A helical minibinder against the ferric uptake regulation protein

The starting design is a 64-residue minibinder that lays its second and third helices against a mostly helical surface of the ferric uptake regulation protein of Pseudomonadota. No experimental data stand behind the structures or binding outcomes described here; all are predictions.

Starting design: SFMEELERIMEKYPNPEDIEKYDEEVDKLANRILKAGDFEILEEIFKIANDFQYKVYSREKKQQ

Target: MNNIEKACVEKNLKLTSQRRIIAEVLSNSNDHPDVEELYARANKIDSKISLATIYRTLSLFEQFGLIKKLEIGEGKARYEEFKKANEHFHLVNMETGDIVEFKNKELEKLKERIAKKLGFKLVNSKLELYGVPIKK

Structure prediction before any mutation:
């Protein structure tokens, strides 16, 4: 049982067979797919899965915090499983649109320290870096 | 209107055991909206449909 399905059980959110297929595709996708890429992958498993089903399922999963929607730069939104998103941050190559994943414990500590100094327990954050390759 | 169609689907499938038929009908409606190209109404439809689905499922679980 993937993490999306486990979270659905915990939230008492029942999934249809098609939405389970989409959850499995998302769980196995580490390349930040957009809607059309998810549709192509899911449609290969069950040809009755329509593009509208993909859109609705992504909306449902995002609403319940099971996935992260990445609205990075221009172009279509990309998606990843929520627990995977909490393990890393994203740097967008502005020349290619490619996403580079990174982790940095000092950055995580700094965010928590800032929130605490302002009187808050940090619950969530969004951080996206945008840059160009350094040449030479 | 598409919103009126959604309301009829919610009225037709008000019980937790209807969730599979509800999902099918909402997805069919969403497909028509998507083909019509009206993404603003599509997003509104999704929000309402997902909220209804959660509320219906929660009522079933309160018996425990």
């Amino acid at each position: 049982m993937n993490n999306i399905e486990k979270a659905c059980v915990e939230k008492n959110l029942k999934l249809t067979s098609q939405r389970r297929i989409i959850a499995e595709v998302l769980s196995n996708s580490n390349d930040h797919p957009d809607v059309e890429e998810l549709y192509a992958r899911a449609n290969k498993i069950d040809s009755k899965i329509s593009l509208a089903t993909i859109y609705r399922t992504l909306s449902l999963f995002e609403q319940f915090g099971l996935i992260k929607k990445l609205e990075i730069g221009e172009g279509k939104a990309r998606y990843e499983e929520f627990k995977k998103a909490n393990e890393h941050f994203h740097l967008v190559n502005m020349e290619t649109g490619d996403i580079v994943e990174f982790k940095n414990k000092e950055l995580e500590k700094l965010k928590e320290r800032i929130a605490k100094k302002l009187g808050f327990k940090l619950v969530n954050s969004k951080l996206e870096l945008y840059g160009v390759p350094i040449k030479k | 209107s598409f919103m009126e169609e959604l309301e009829r689907i919610m009225e037709k499938y008000p019980n937790p055991e209807d969730i599979e038929k509800y999902d099918e009908e909402v997805d069919k409606l969403a497909n028509r909206i998507l083909k019509a190209g009206d993404f603003e109404i599509l997003e509104e439809i999704f929000k309402i449909a997902n909220d209804f689905q959660y509320k219906v499922y929660s009522r079933e679980k309160k018996q425990q």

On binder helix 2, Asp23 and Asp27 form salt bridges with target Arg19 and Arg56, while Leu34 rests against target Leu51, Ala52 and Tyr55. On binder helix 3, Phe46 covers target Tyr55, Arg56 and Ser59, and Asn50 hydrogen-bonds to the same stretch of the target. Further along, binder Tyr54 meets target Phe64, and binder Tyr57 lies on the target loop from Asn12 to Lys14. Each trial modifies, and is compared with, the current lead, which is initially this design.

1. Mutant Asp27 to Gln shows greatly diminished predicted binding. In the current lead, this helix 2 aspartate pairs with target Arg19 and Arg56 and hydrogen-bonds to target Thr53. The variant cannot be placed reliably on the target. Glutamine is longer and neutral, so the charge, the short reach or both probably matter beside these arginines.

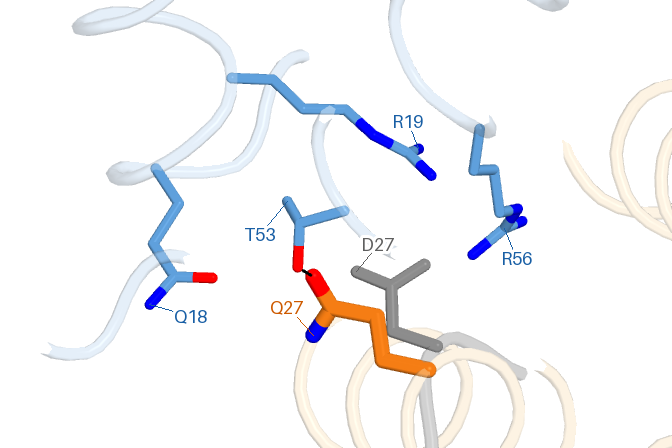
Binder Asp27 (gray) to Gln (orange), with target Gln18, Arg19, Thr53 and Arg56 in blue. Each close-up shows one of several predicted models, with close polar atoms joined by dashes; the discussion ignores those that don't recur across predictions.

2. With Asp23 to Gln in place, predicted binding is weaker than for the current lead. Asp23 lies one helical turn from binder Asp27, touching target Thr16 and pairing with target Arg19 and Arg56. No dependable bound arrangement emerges for the variant. A plausible reading is that glutamine gives up the salt bridges and supplies nothing useful in exchange.

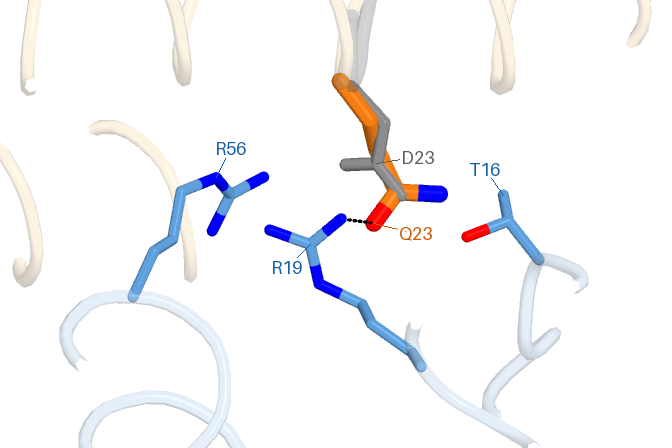
Binder Asp23 to Gln, with target Thr16, Arg19 and Arg56.

3. Engineered into the current lead, the Asp27 to Tyr mutation is predicted to loosen binding. The position of this variant on the target is uncertain, so no contacts can be assigned to the tyrosine. Both an amide and an aromatic ring now fall short of aspartate, suggesting that the site formed by target Arg19, Thr53 and Arg56 prefers a compact acid.

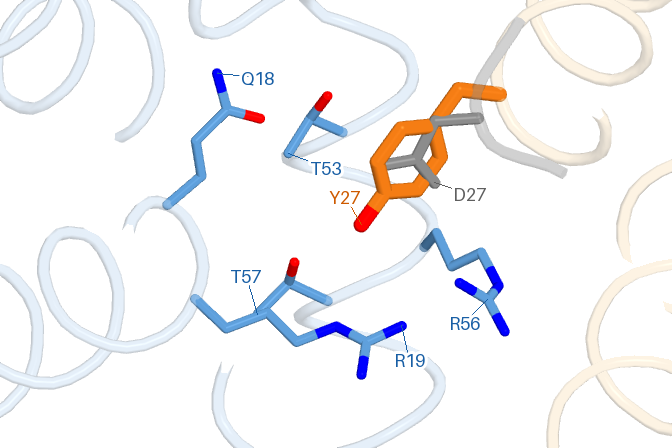
Binder Asp27 to Tyr, with target Gln18, Arg19, Thr53, Arg56 and Thr57.

4. For Ser58 to Gln, the prediction is that binding is up. Neither residue at this helix 3 position contacts the target consistently, and elsewhere binder Ile19 loses its contact with target Lys14. The contacts do not explain the gain. Gln58 is carried forward in the current lead.

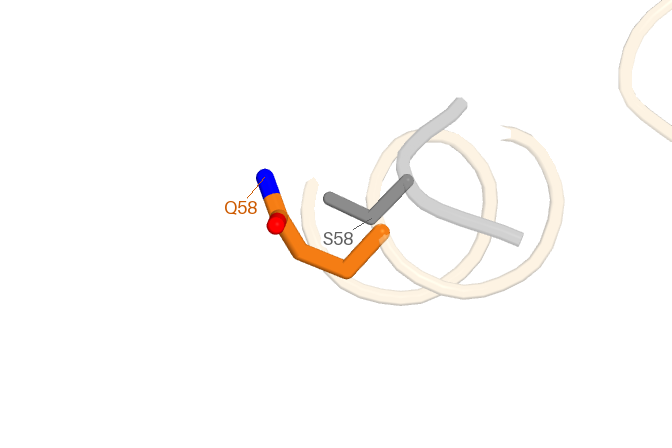
Binder Ser58 to Gln, with no target residue near enough to be drawn.

5. Against the target, the Glu43 to Asp variant is predicted to perform worse than the current lead. The mutation shortens a helix 3 side chain by one methylene and retains its charge. Neither acid holds a persistent contact with the target here, which leaves the loss unexplained.

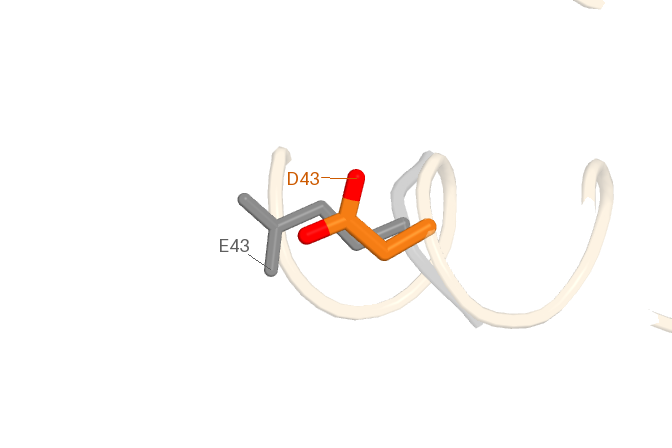
Binder Glu43 to Asp, with no target residue within drawing range.

6. If Asn50 is changed to Arg, predicted binding goes down sharply. Asn50, on helix 3, hydrogen-bonds to target Arg56, Ser59 and Gln63 and sits against target Leu60. The variant yields no trustworthy complex. Arginine is probably too long for this site, and it would also bring a positive charge close to target Arg56.

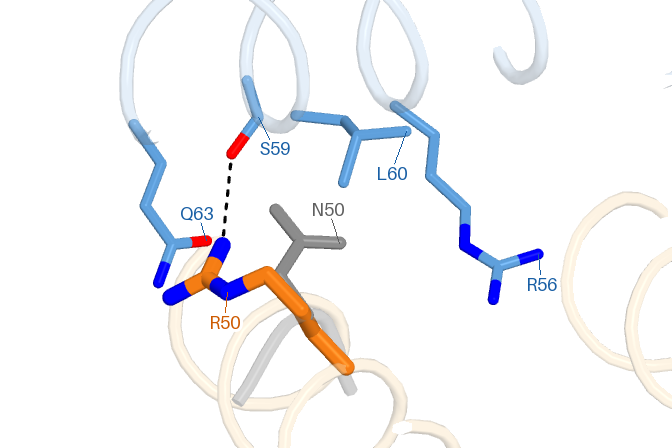
Binder Asn50 to Arg, with target Arg56, Ser59, Leu60 and Gln63.

7. Mutant Asn50 to Val has greatly diminished computed binding. Again the binder finds no well-defined position on the target. Valine is close to asparagine in size, so excess length cannot be the whole problem at this position. Its branched, nonpolar side chain cannot reproduce the hydrogen bonds of the amide, which is a likely reason for the loss.

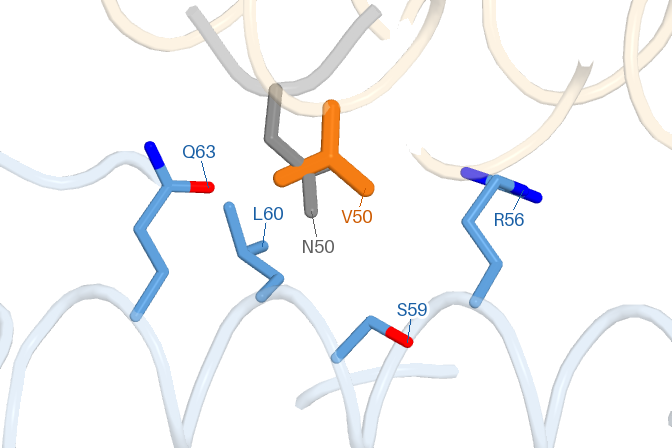
Binder Asn50 to Val, with target Arg56, Ser59, Leu60 and Gln63.

8. With Val26 to Phe in place, binding is expected to be far weaker than for the current lead. The helix 2 valine leans on target Arg56, whereas the placement of the variant is unresolved. Binder Asp23, Asp27, Asn50 and Gln53 also converge on that arginine, and a phenyl ring may crowd the arrangement.

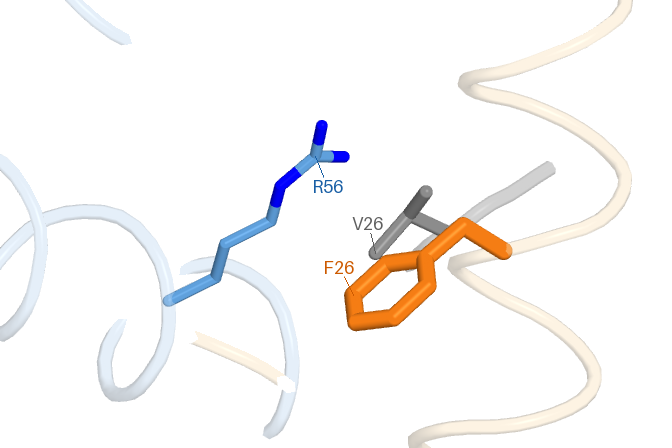
Binder Val26 to Phe, with target Arg56.

9. Engineered together into the current lead, Ile19 to Tyr, Asn31 to Glu, Ile41 to Thr and Phe46 to Leu are predicted to tighten binding. On helix 2, Tyr19 reaches target Lys14, which the isoleucine no longer held, while position 31 only grazes target Ala52 before and after. On helix 3, position 41 has no lasting target contact in either form. Leu46 retains the contacts of phenylalanine with target Tyr55 and Arg56 but not Ser59, and binder Leu42 now also meets Tyr55. Target Arg19 loses its salt bridges to binder Asp23 and Asp27 and gains a hydrogen bond with binder Gln53. Binder Asn50 loses its bond to target Ser59 and gains one to the backbone of target Arg56. The smaller leucine may let the helices settle differently, but no single mutation can be credited. All four are carried forward.

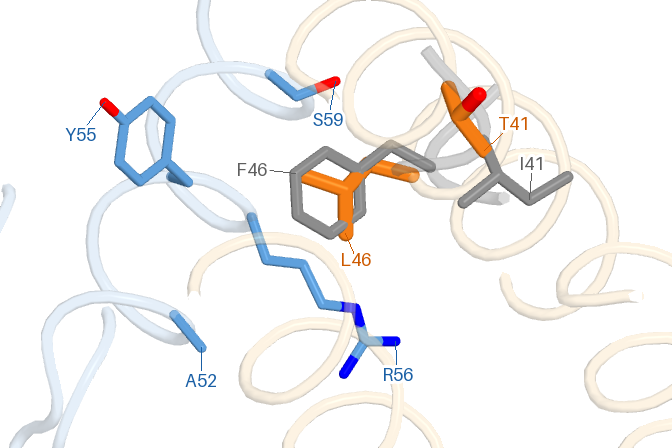
Binder Phe46 to Leu and Ile41 to Thr, with target Ala52, Tyr55, Arg56 and Ser59.

10. The prediction for Asn50 to Val in this new background is that binding is down by a wide margin. Valine touches target Leu60 and Gln63, but the hydrogen bonds from position 50 to target Arg56, including that to its backbone, are gone. Binder Asp27, Asp51 and Gln53 also lose their bonds to target Thr53, Gln63 and Arg19, respectively, although binder Asp23 regains its salt bridge with Arg19. Asn50 thus appears to help align polar contacts well beyond its own.

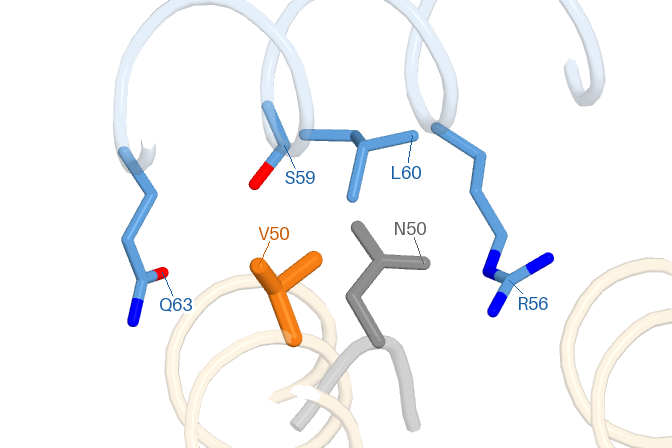
Binder Asn50 to Val, shown beside target Arg56, Ser59, Leu60 and Gln63.

11. Against the target, the Asp51 to Thr variant is predicted to perform on par with the current lead. Threonine takes over the hydrogen bond from this helix 3 position to target Gln63, so a negative charge seems unnecessary. Binder Leu46 gains contact with target Ser59, while binder Tyr54 loses a hydrogen bond to the backbone of target Lys11. The mutation is not retained.

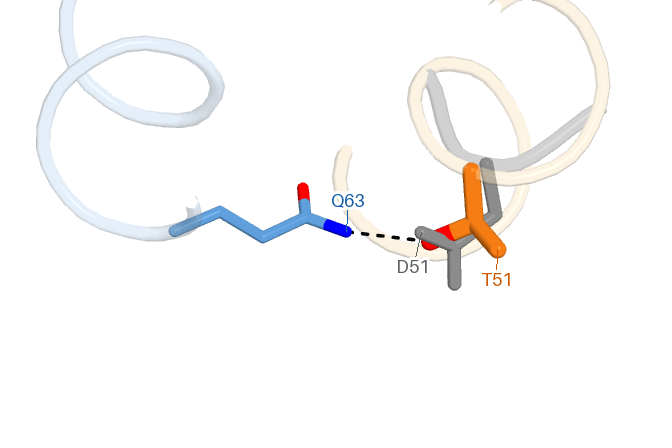
Binder Asp51 to Thr, with target Gln63.

12. If Asp23 is changed to Leu, predicted binding goes up. The salt bridge to target Arg56 gives way to packing against the same residue, whose methylene chain and flat guanidinium face can accommodate a nonpolar neighbor. Binder Asp27 gains contact with target Ala52. Arg56 loses its contact with binder Val26 and its side-chain hydrogen bonds to binder Asn50 and Gln53, though its backbone bond to Asn50 remains. Leucine may offer packing that the polar glutamine of trial 2 could not. The backgrounds also differ, however, since Asp23 has by now lost its pairing with target Arg19 and may be easier to replace. Leu23 is carried forward.

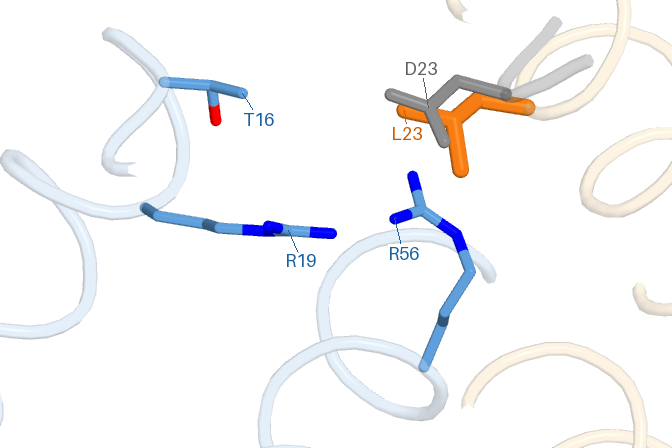
Binder Asp23 to Leu, with target Thr16, Arg19 and Arg56.

13. Mutant Asp51 to Ile leaves predicted binding essentially preserved. Isoleucine only brushes target Gln63, which instead hydrogen-bonds to binder Asn50 and to the backbone of binder Lys47. Binder Tyr54 again loses its bond to the backbone of target Lys11. Together with trial 11, this suggests a tolerant position, perhaps because Gln63 has other partners nearby. The current lead keeps Asp51.

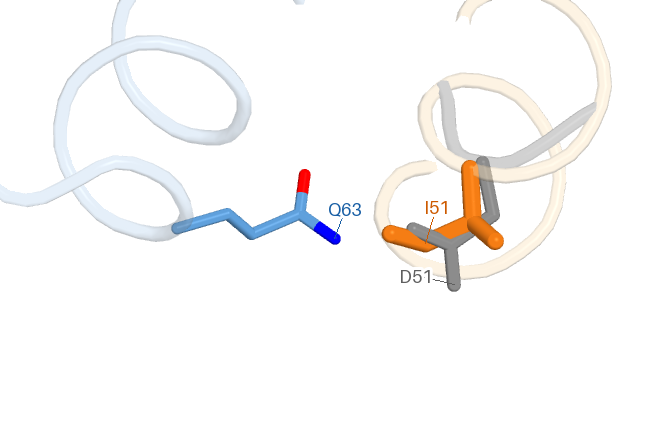
Binder Asp51 to Ile, with target Gln63.

14. With Glu31 to Gln, Glu43 to Asn, Asn50 to Met and Tyr54 to His in place, predicted binding is far weaker than for the current lead. Before mutation, Glu31 skims target Ser50 and Ala52, and Glu43 pairs with target Lys69 while lying near the like-charged target Glu62. Asn50 bonds to the backbone of target Arg56. Tyr54 bonds to the backbone of target Lys11 and lies against target Leu13 and Phe64. The variant has no reliable bound structure. Loss of Asn50 is a reasonable suspect given the earlier trials, but the effects of the four mutations cannot be separated.

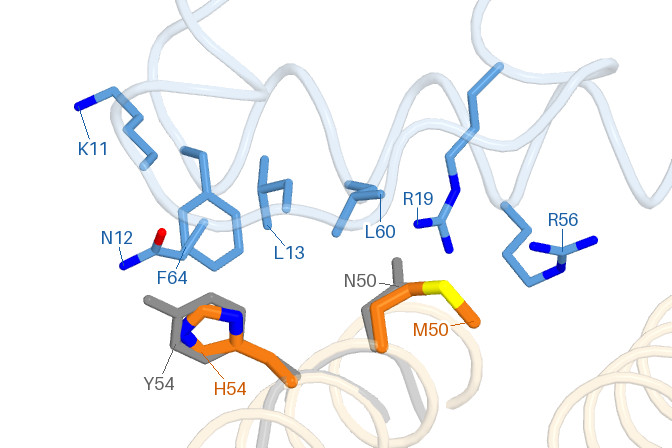
Binder Tyr54 to His and Asn50 to Met, with the variant overlaid on the earlier design's pose, beside target Lys11, Leu13, Arg56, Leu60 and Phe64.

15. Engineered into the current lead, the Pro16 to Tyr mutation is predicted to preserve binding. The proline, early in helix 2, makes no sustained target contact, whereas tyrosine hydrogen-bonds to target Lys14. Such a bond at the rim of the interface probably gains little, because water can satisfy both partners. The mutation is not retained.

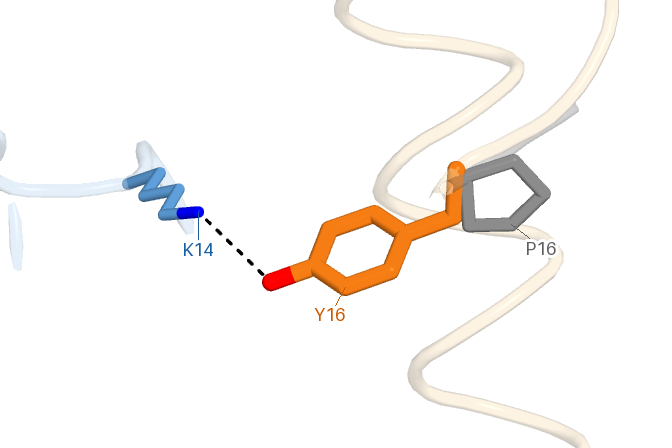
Binder Pro16 to Tyr, with target Lys14.

16. For Asn50 to Val, now alongside binder Leu23, the prediction is that binding is steeply down. Valine keeps the contact with target Leu60 but loses the bond to the backbone of target Arg56, and binder Tyr54 loses its bond to the backbone of target Lys11. Valine has fared much worse in three backgrounds, which supports the inference that packing alone cannot replace the amide.

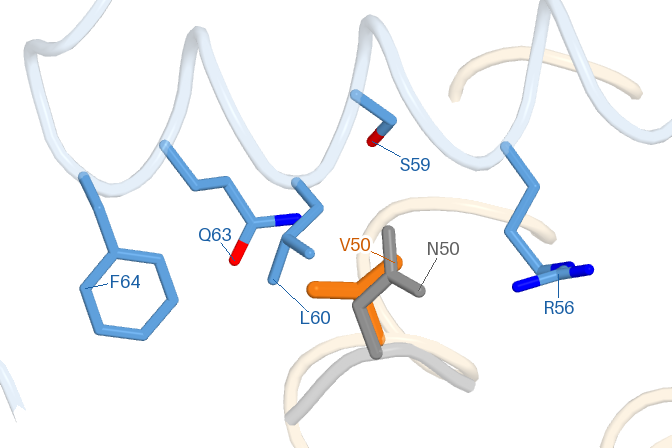
Binder Asn50 to Val, with target Arg56, Ser59, Leu60, Gln63 and Phe64.

The best design overall is that of trial 12, which carries Ile19 to Tyr, Asp23 to Leu, Asn31 to Glu, Ile41 to Thr, Phe46 to Leu and Ser58 to Gln. Its predicted binding is far better than that of the starting design, and its interface is modelled with confidence. In this complex, binder Tyr19 also hydrogen-bonds to target Arg19, and binder Gln58 to the backbone of target Asn12.

Final design: SFMEELERIMEKYPNPEDYEKYLEEVDKLAERILKAGDFETLEEILKIANDFQYKVYQREKKQQ

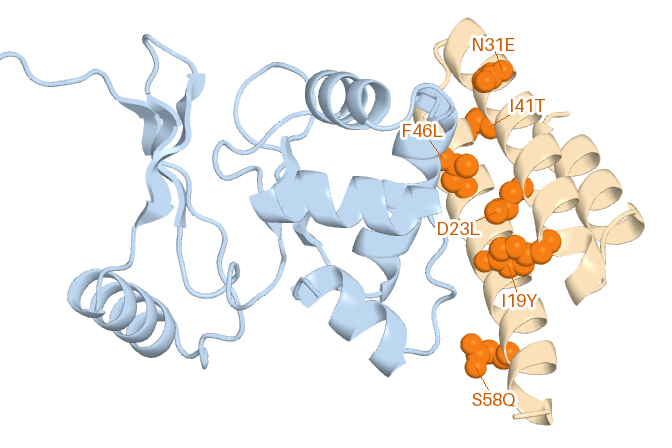
The final complex, with the target in pale blue, the binder in pale orange and the side chains that differ from the start as orange spheres.

The predictions favor a binder organized around target Arg56. The clearest preferences are for short polar side chains: binder Asn50 bonded to the Arg56 backbone, and binder Asp27 paired with its charge and bonded to target Thr53. Aliphatic residues of moderate size suit the surroundings, with leucine at binder position 23 supported individually and leucine at 46 only as part of a group. In the final model, binder Leu34, Phe39, Leu42 and Leu46 gather on target Tyr55, while binder Tyr19, Tyr54 and Tyr57 line target Lys11 to Lys14, although none of these is tested alone.

Binder positions 16 and 51 tolerate the substitutions tried, without predicted gain. The predictions disfavor replacing binder Asn50 or Asp27, placing a bulky ring at position 26 and, in the backgrounds tested, introducing glutamine at 23 or shortening Glu43.